# Side-chain replacements in a minibinder against a trehalose utilization protein

The binder covered a surface made mostly of loops on a trehalose utilization protein from Planctomycetota, where prolines and aromatic rings lay among histidines and acidic side chains. All structures and binding outcomes described here were computational predictions, and none was measured experimentally.

Target sequence (possibly one domain of the protein): MRLRLIAAALAALALAAPGPPEKARVLVLTGNEYPGHHWKETAPLLAKFLAEDARMTTEVQPDPSFLASPKLHEYDAVVLNYMNWESPDPGPEARASLKRFVEGGKGLVLVHFACGAFQGWPEFAEIAGRVYNPELPPHDPYGTFTVRIADASHPATKGLAPFETADELYTCLDGTHPIAVLATARSKLDGKDHPMAFASEYGKGRVFHCTLGHDVDALKTPGTQQLYRRGTAWAAGLAPSPD

Starting binder, 94 residues: MSESREMLERLYEIAEEFVKKGFSVEALAEKVRELREEGYSIMEVREFLNSLLFILVEKGDKESAEQAKEFLRLYMRRKDEEGEMKEFILIFKR

Each mutant was built on, and compared with, the best design at that point, termed the template.

## Tyrosine 12 to arginine and serine 64 to lysine

Given tyrosine 12 to arginine and serine 64 to lysine, predicted binding was essentially unaltered. In binder helix 1, Tyr12 had rested against target Pro141, whereas arginine found no stable partner. Position 64 had none in either form. Binder Arg46 also lost its hydrogen bond to target Tyr132. The starting design remained the template.

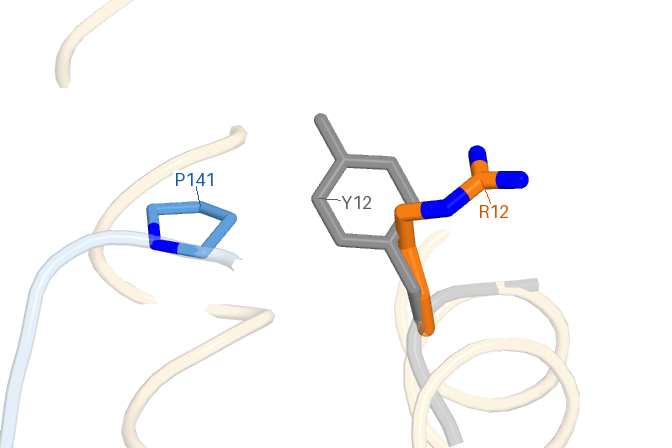
Tyrosine 12 to arginine near target Pro141, with the old side chain gray, the new one orange and target residues blue. Each close-up shows one of several predicted models, with close polar atoms joined by dashes; the text counts only contacts that most of the models share.

## Arginine 46 to asparagine

The arginine 46 to asparagine mutant was predicted to be a better binder than the template, and succeeded it. From helix 3, Arg46 had lain against target Tyr132 and Pro138, hydrogen bonding to Tyr132 and the Leu136 backbone. Asn46 only grazed the two rings, and binder Glu3 lost its hydrogen bond to target His38. These losses did not explain the gain, although partly burying a charged arginine may have been costly.

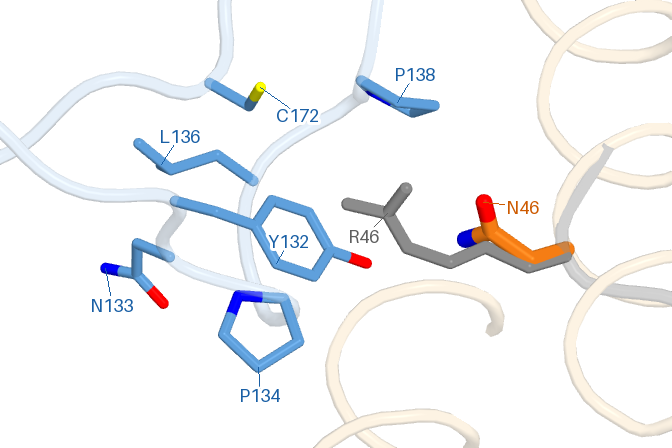
Arginine 46 to asparagine, with target Tyr132, Leu136 and Pro138.

## Leucine 8 to glutamine and isoleucine 89 to lysine

Owing to leucine 8 to glutamine and isoleucine 89 to lysine, the modelled complex strengthened. In helix 1, Leu8 had leaned on target His214, while Gln8 hydrogen bonded to target Glu168, an amide plausibly suiting this polar patch. Binder loop position 89 made no lasting contact before or after. Neither replacement was tested alone, and both were carried forward.

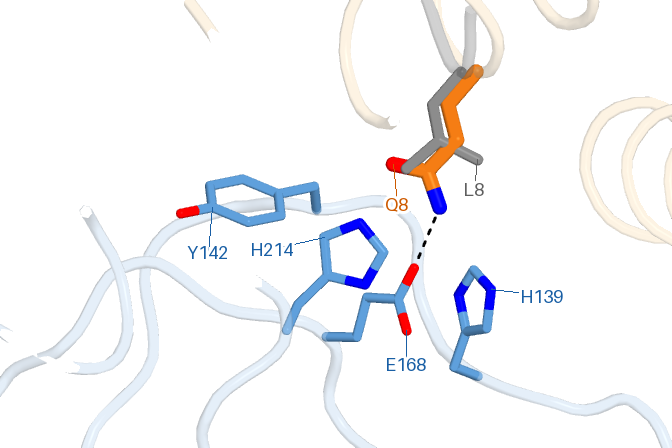
Leucine 8 to glutamine, with target Glu168 and His214.

## Arginine 73 to isoleucine

The arginine 73 to isoleucine replacement seemed to hurt predicted binding greatly. Ile73, in helix 4, still touched target Glu135 but could not reproduce arginine's salt bridge, suggesting that charge mattered here. The binder also shifted, and its Arg5 lost a salt bridge to target Asp215. The template was retained.

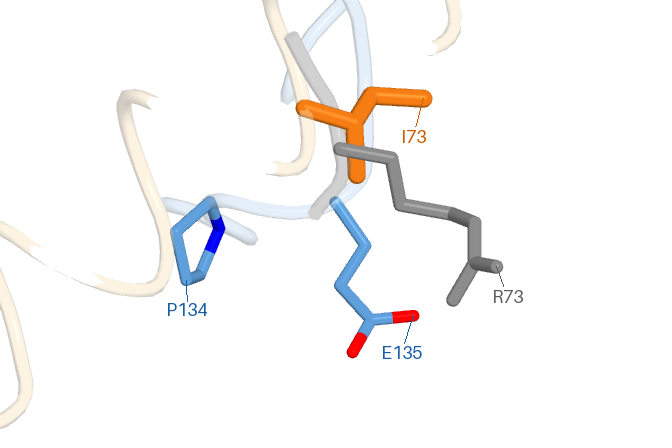
Arginine 73 to isoleucine, with target Pro134 and Glu135.

## Phenylalanine 54 to leucine and arginine 77 to proline

The mutant combining phenylalanine 54 to leucine with arginine 77 to proline was expected to bind far more weakly than the template. The Phe54 ring had spanned target Asp140, Pro141, Lys188 and Leu189, but the smaller leucine reached only Pro141 and Leu189. Pro77 gave up the salt bridge to target Glu135 and, lacking a backbone amide hydrogen, may have distorted helix 4. The binder moved on the target. Either replacement could have been responsible, and neither was kept.

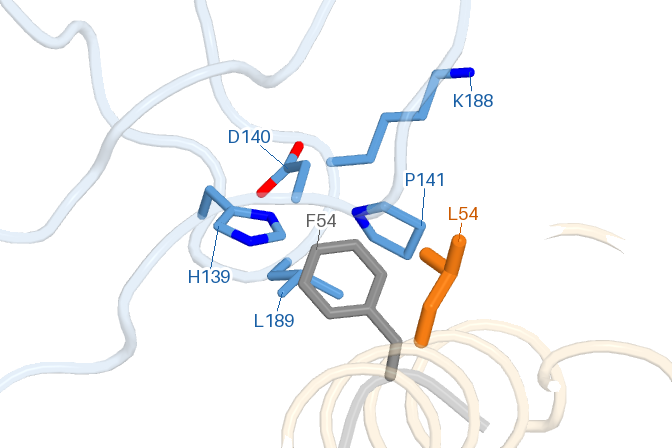
Phenylalanine 54 to leucine, with target Asp140, Pro141, Lys188 and Leu189.

## Methionine 76 to lysine

Methionine 76 to lysine was a probable impairment, and a large one by computation. Met76 had lain against target Pro134. Lysine kept that contact and added hydrogen bonds to target Tyr132 and the backbone of Pro134 and Leu136, but the binder was displaced and its Arg77 parted from target Glu135. The new bonds presumably could not repay that loss and the cost of bringing a charge among uncharged rings. Met76 was retained.

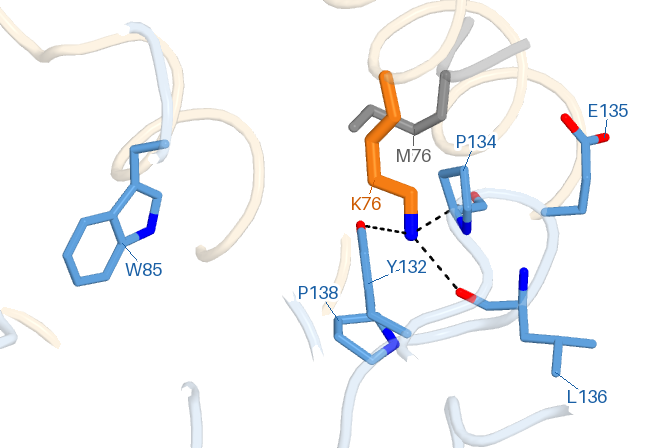
Methionine 76 to lysine, with target Tyr132, Pro134, Glu135 and Leu136.

## Glutamate 3 to tryptophan and phenylalanine 54 to methionine

Given glutamate 3 to tryptophan and phenylalanine 54 to methionine, expected binding was greatly diminished. In the template, Glu3 had only brushed target His38, while Phe54 sat between target Pro141 and Leu189. The mutant could not be placed reliably, so its contacts were unknown. Loss of the aromatic ring was a plausible but unisolated cause, and both replacements were dropped.

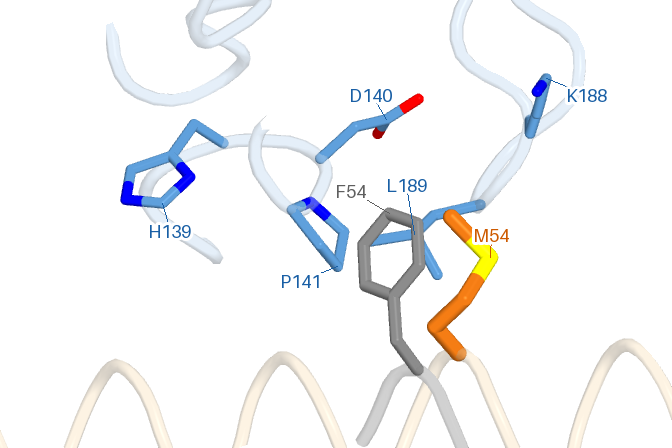
Phenylalanine 54 to methionine, with target Pro141, Lys188 and Leu189.

## Leucine 52 to valine and aspartate 80 to isoleucine

With leucine 52 to valine and aspartate 80 to isoleucine, the mutant was predicted to be a far better binder than the template. Position 52 made no persistent target contact in either form. Nor had Asp80, in helix 4, but Ile80 settled against target Pro134, whose ring would suit a hydrocarbon better than a carboxylate.

The binder repositioned, its loop residue Glu87 met target Trp85, Ser87 and Pro88, and its Glu47 no longer lay near the like charge of target Glu168. Ile80 offered the more direct explanation, but Val52 might have altered the binder's internal packing. Both entered the template.

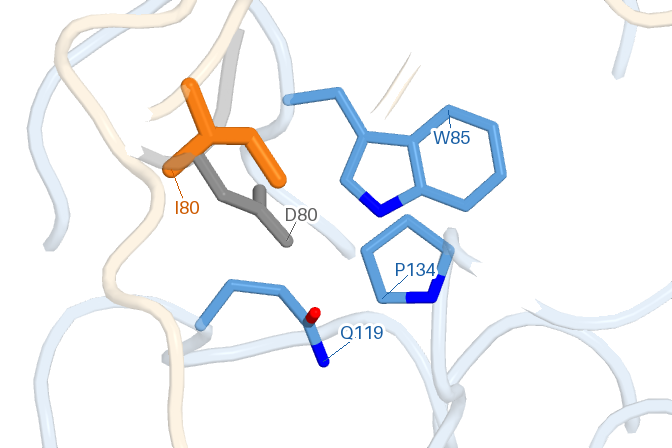
Aspartate 80 to isoleucine, with target Trp85, Gln119 and Pro134.

## Serine 4 to threonine and lysine 89 to glutamine

After serine 4 to threonine and lysine 89 to glutamine, the modelled complex held about as well as before. Thr4 touched target Gly36 and His214 without serine's hydrogen bonds. Binder Lys89 had by now reached target Gly120 and Pro122, with a backbone hydrogen bond to Gln119. Glutamine preserved these contacts and added a bond to the Gly120 backbone. Gains and losses may have cancelled, and the template was unchanged.

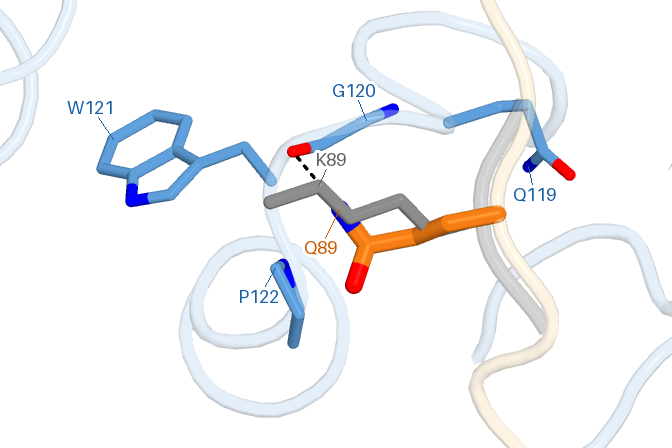
Lysine 89 to glutamine, with target Gln119, Gly120 and Pro122.

## Serine 41 to lysine and glutamate 87 to phenylalanine

Serine 41 to lysine with glutamate 87 to phenylalanine seemed to do little to predicted binding. Lys41 formed a salt bridge with target Glu86, which serine had scarcely reached, though such pairs often yield little when exposed to water. Phe87 exchanged contact with target Trp85 for Glu86 and kept the backbone hydrogen bond to target Gly120. Neither replacement was adopted.

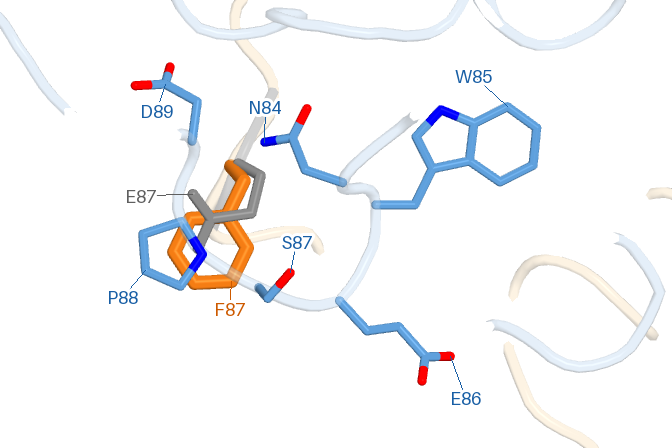
Glutamate 87 to phenylalanine, with target Trp85, Glu86, Ser87 and Pro88.

## Methionine 43 to tyrosine and glutamate 87 to glycine

The mutant bearing methionine 43 to tyrosine and glutamate 87 to glycine was expected to bind on par with the template. Tyr43 kept methionine's contact with target Trp85 and hydrogen bonded to target Glu86. Gly87 retained only the backbone bond to target Gly120. The side chain at 87 thus appeared dispensable, unless tyrosine compensated for it. The template stood.

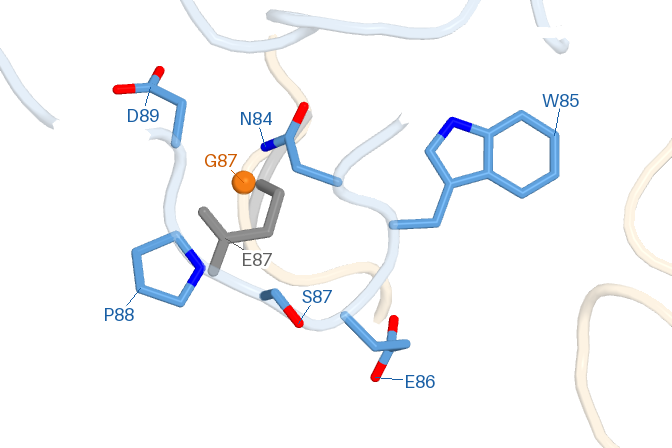
Glutamate 87 to glycine, with target Trp85, Ser87 and Pro88.

## Leucine 53 to glutamate

Leucine 53 to glutamate was, by prediction, probably neutral. In helix 3, Leu53 had touched target Pro137 and Leu189, and glutamate kept only Leu189. Tolerance of a charge suggested a position partly open to water. The replacement was not kept.

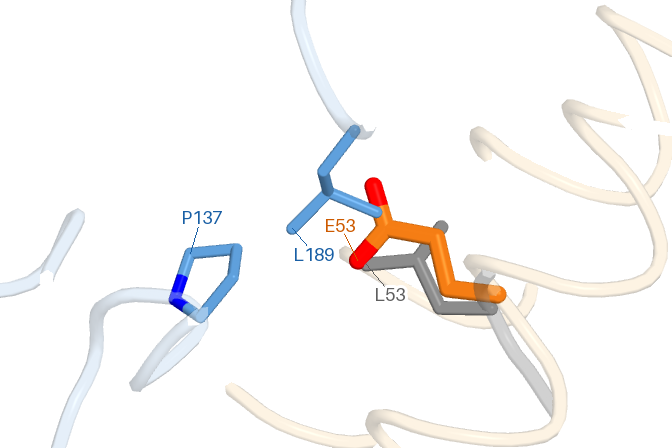
Leucine 53 to glutamate, with target Pro137 and Leu189.

## Arginine 5 to glutamine

Given arginine 5 to glutamine, computed binding was about the same. Arg5 had lain against target Tyr142 and formed salt bridges with target Asp215 and Asp217. Gln5 made only glancing contacts, and binder Ser2 lost its hydrogen bond to Asp215. These interactions apparently contributed little net binding. Arg5 stayed in the template.

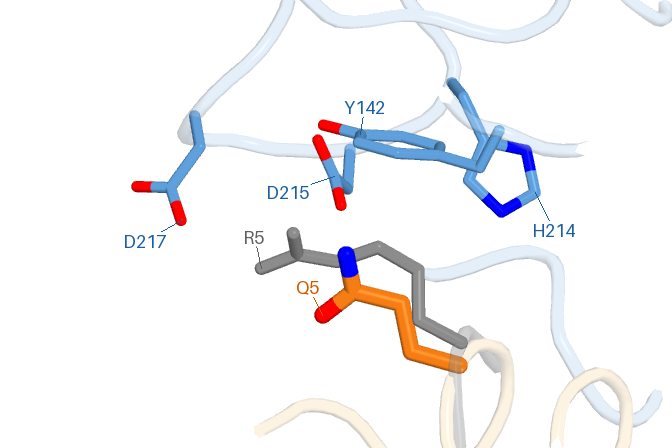
Arginine 5 to glutamine, with target Tyr142, Asp215 and Asp217.

## Arginine 73 to glutamate and phenylalanine 92 to valine

Owing to arginine 73 to glutamate and phenylalanine 92 to valine, the predicted complex weakened. Glu73 lost the salt bridge and brought a like charge near target Glu135. In the binder's terminal loop, Phe92 had covered target Val131, Asn133, Asp174 and Gly175, while valine reached only Asp174 and Gly175. Binder Glu87 also lost its backbone bond to target Gly120. The result agreed with the isoleucine mutant at 73, but the share due to Val92 was unresolved. Both replacements were discarded.

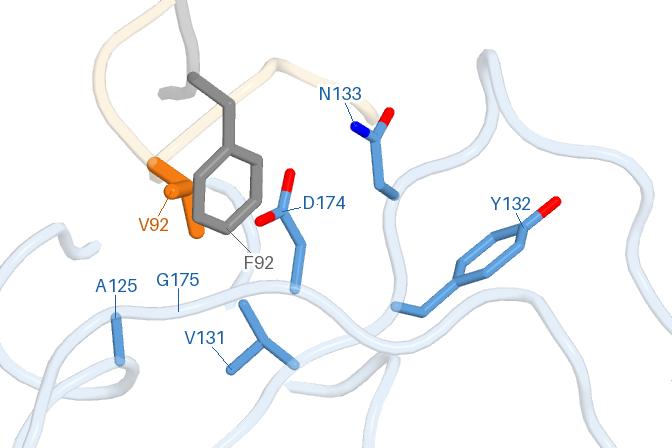
Phenylalanine 92 to valine, with target Val131, Asn133, Asp174 and Gly175.

## Leucine 53 to methionine and leucine 72 to proline

Leucine 53 to methionine with leucine 72 to proline seemed to hurt modelled binding. Met53 left target Pro137 and merely skimmed Leu189. Pro72 lost leucine's light contact with the target's Pro134 to Pro138 stretch, and binder Lys69 also left Pro137. Because position 53 had tolerated glutamate, disruption of helix 4 by proline was the likelier, though unproven, cause. Neither replacement was kept.

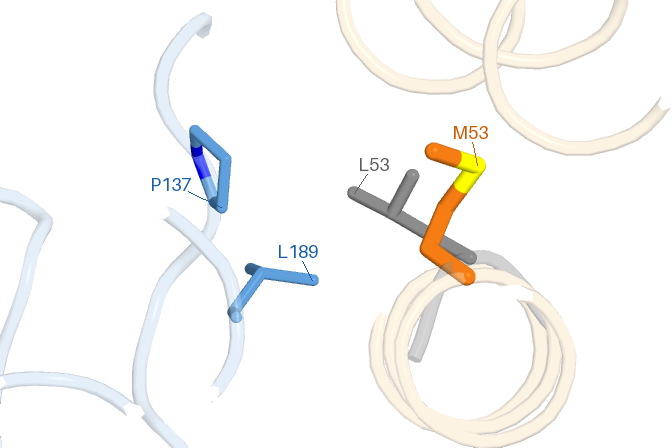
Leucine 53 to methionine, with target Pro137 and Leu189.

## The resulting design and the target's preferences

The best design carried leucine 8 to glutamine, arginine 46 to asparagine, leucine 52 to valine, aspartate 80 to isoleucine and isoleucine 89 to lysine. It was predicted to bind far better than the start, through a confidently modelled interface.

Final sequence: MSESREMQERLYEIAEEFVKKGFSVEALAEKVRELREEGYSIMEVNEFLNSVLFILVEKGDKESAEQAKEFLRLYMRRKIEEGEMKEFKLIFKR

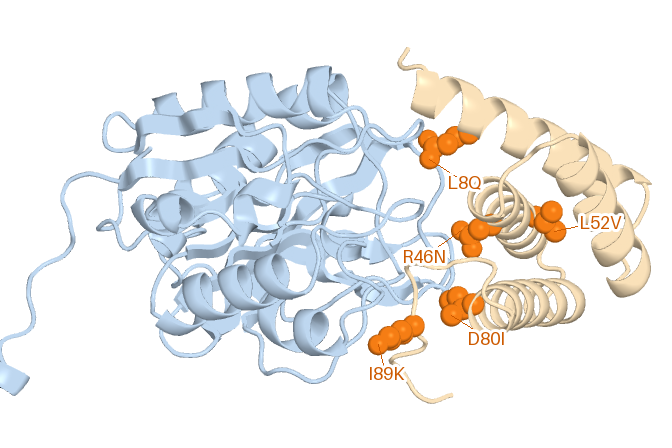
The final complex, with the target pale blue, the binder pale orange and side chains differing from the start as orange spheres.

The predictions favored a binder that held the target's proline-rich loop, with Arg73 and probably Arg77 paired to target Glu135, and nonpolar Met76 and probably Ile80 against target Pro134. They preferred asparagine to arginine at binder position 46. Paired replacements suggested aromatic rings at 54, between target Pro141 and Leu189, and at 92, beside target Val131, along with a hydrogen-bonding amide at 8 facing target Glu168.

Binder positions 5 and 53 tolerated the single replacements tried, and 87 appeared permissive. The predictions disfavored removing the positive charge at 73 or adding one at 76, as well as mutants with proline in helix 4, and did not reliably reward extra hydrogen bonds or salt bridges.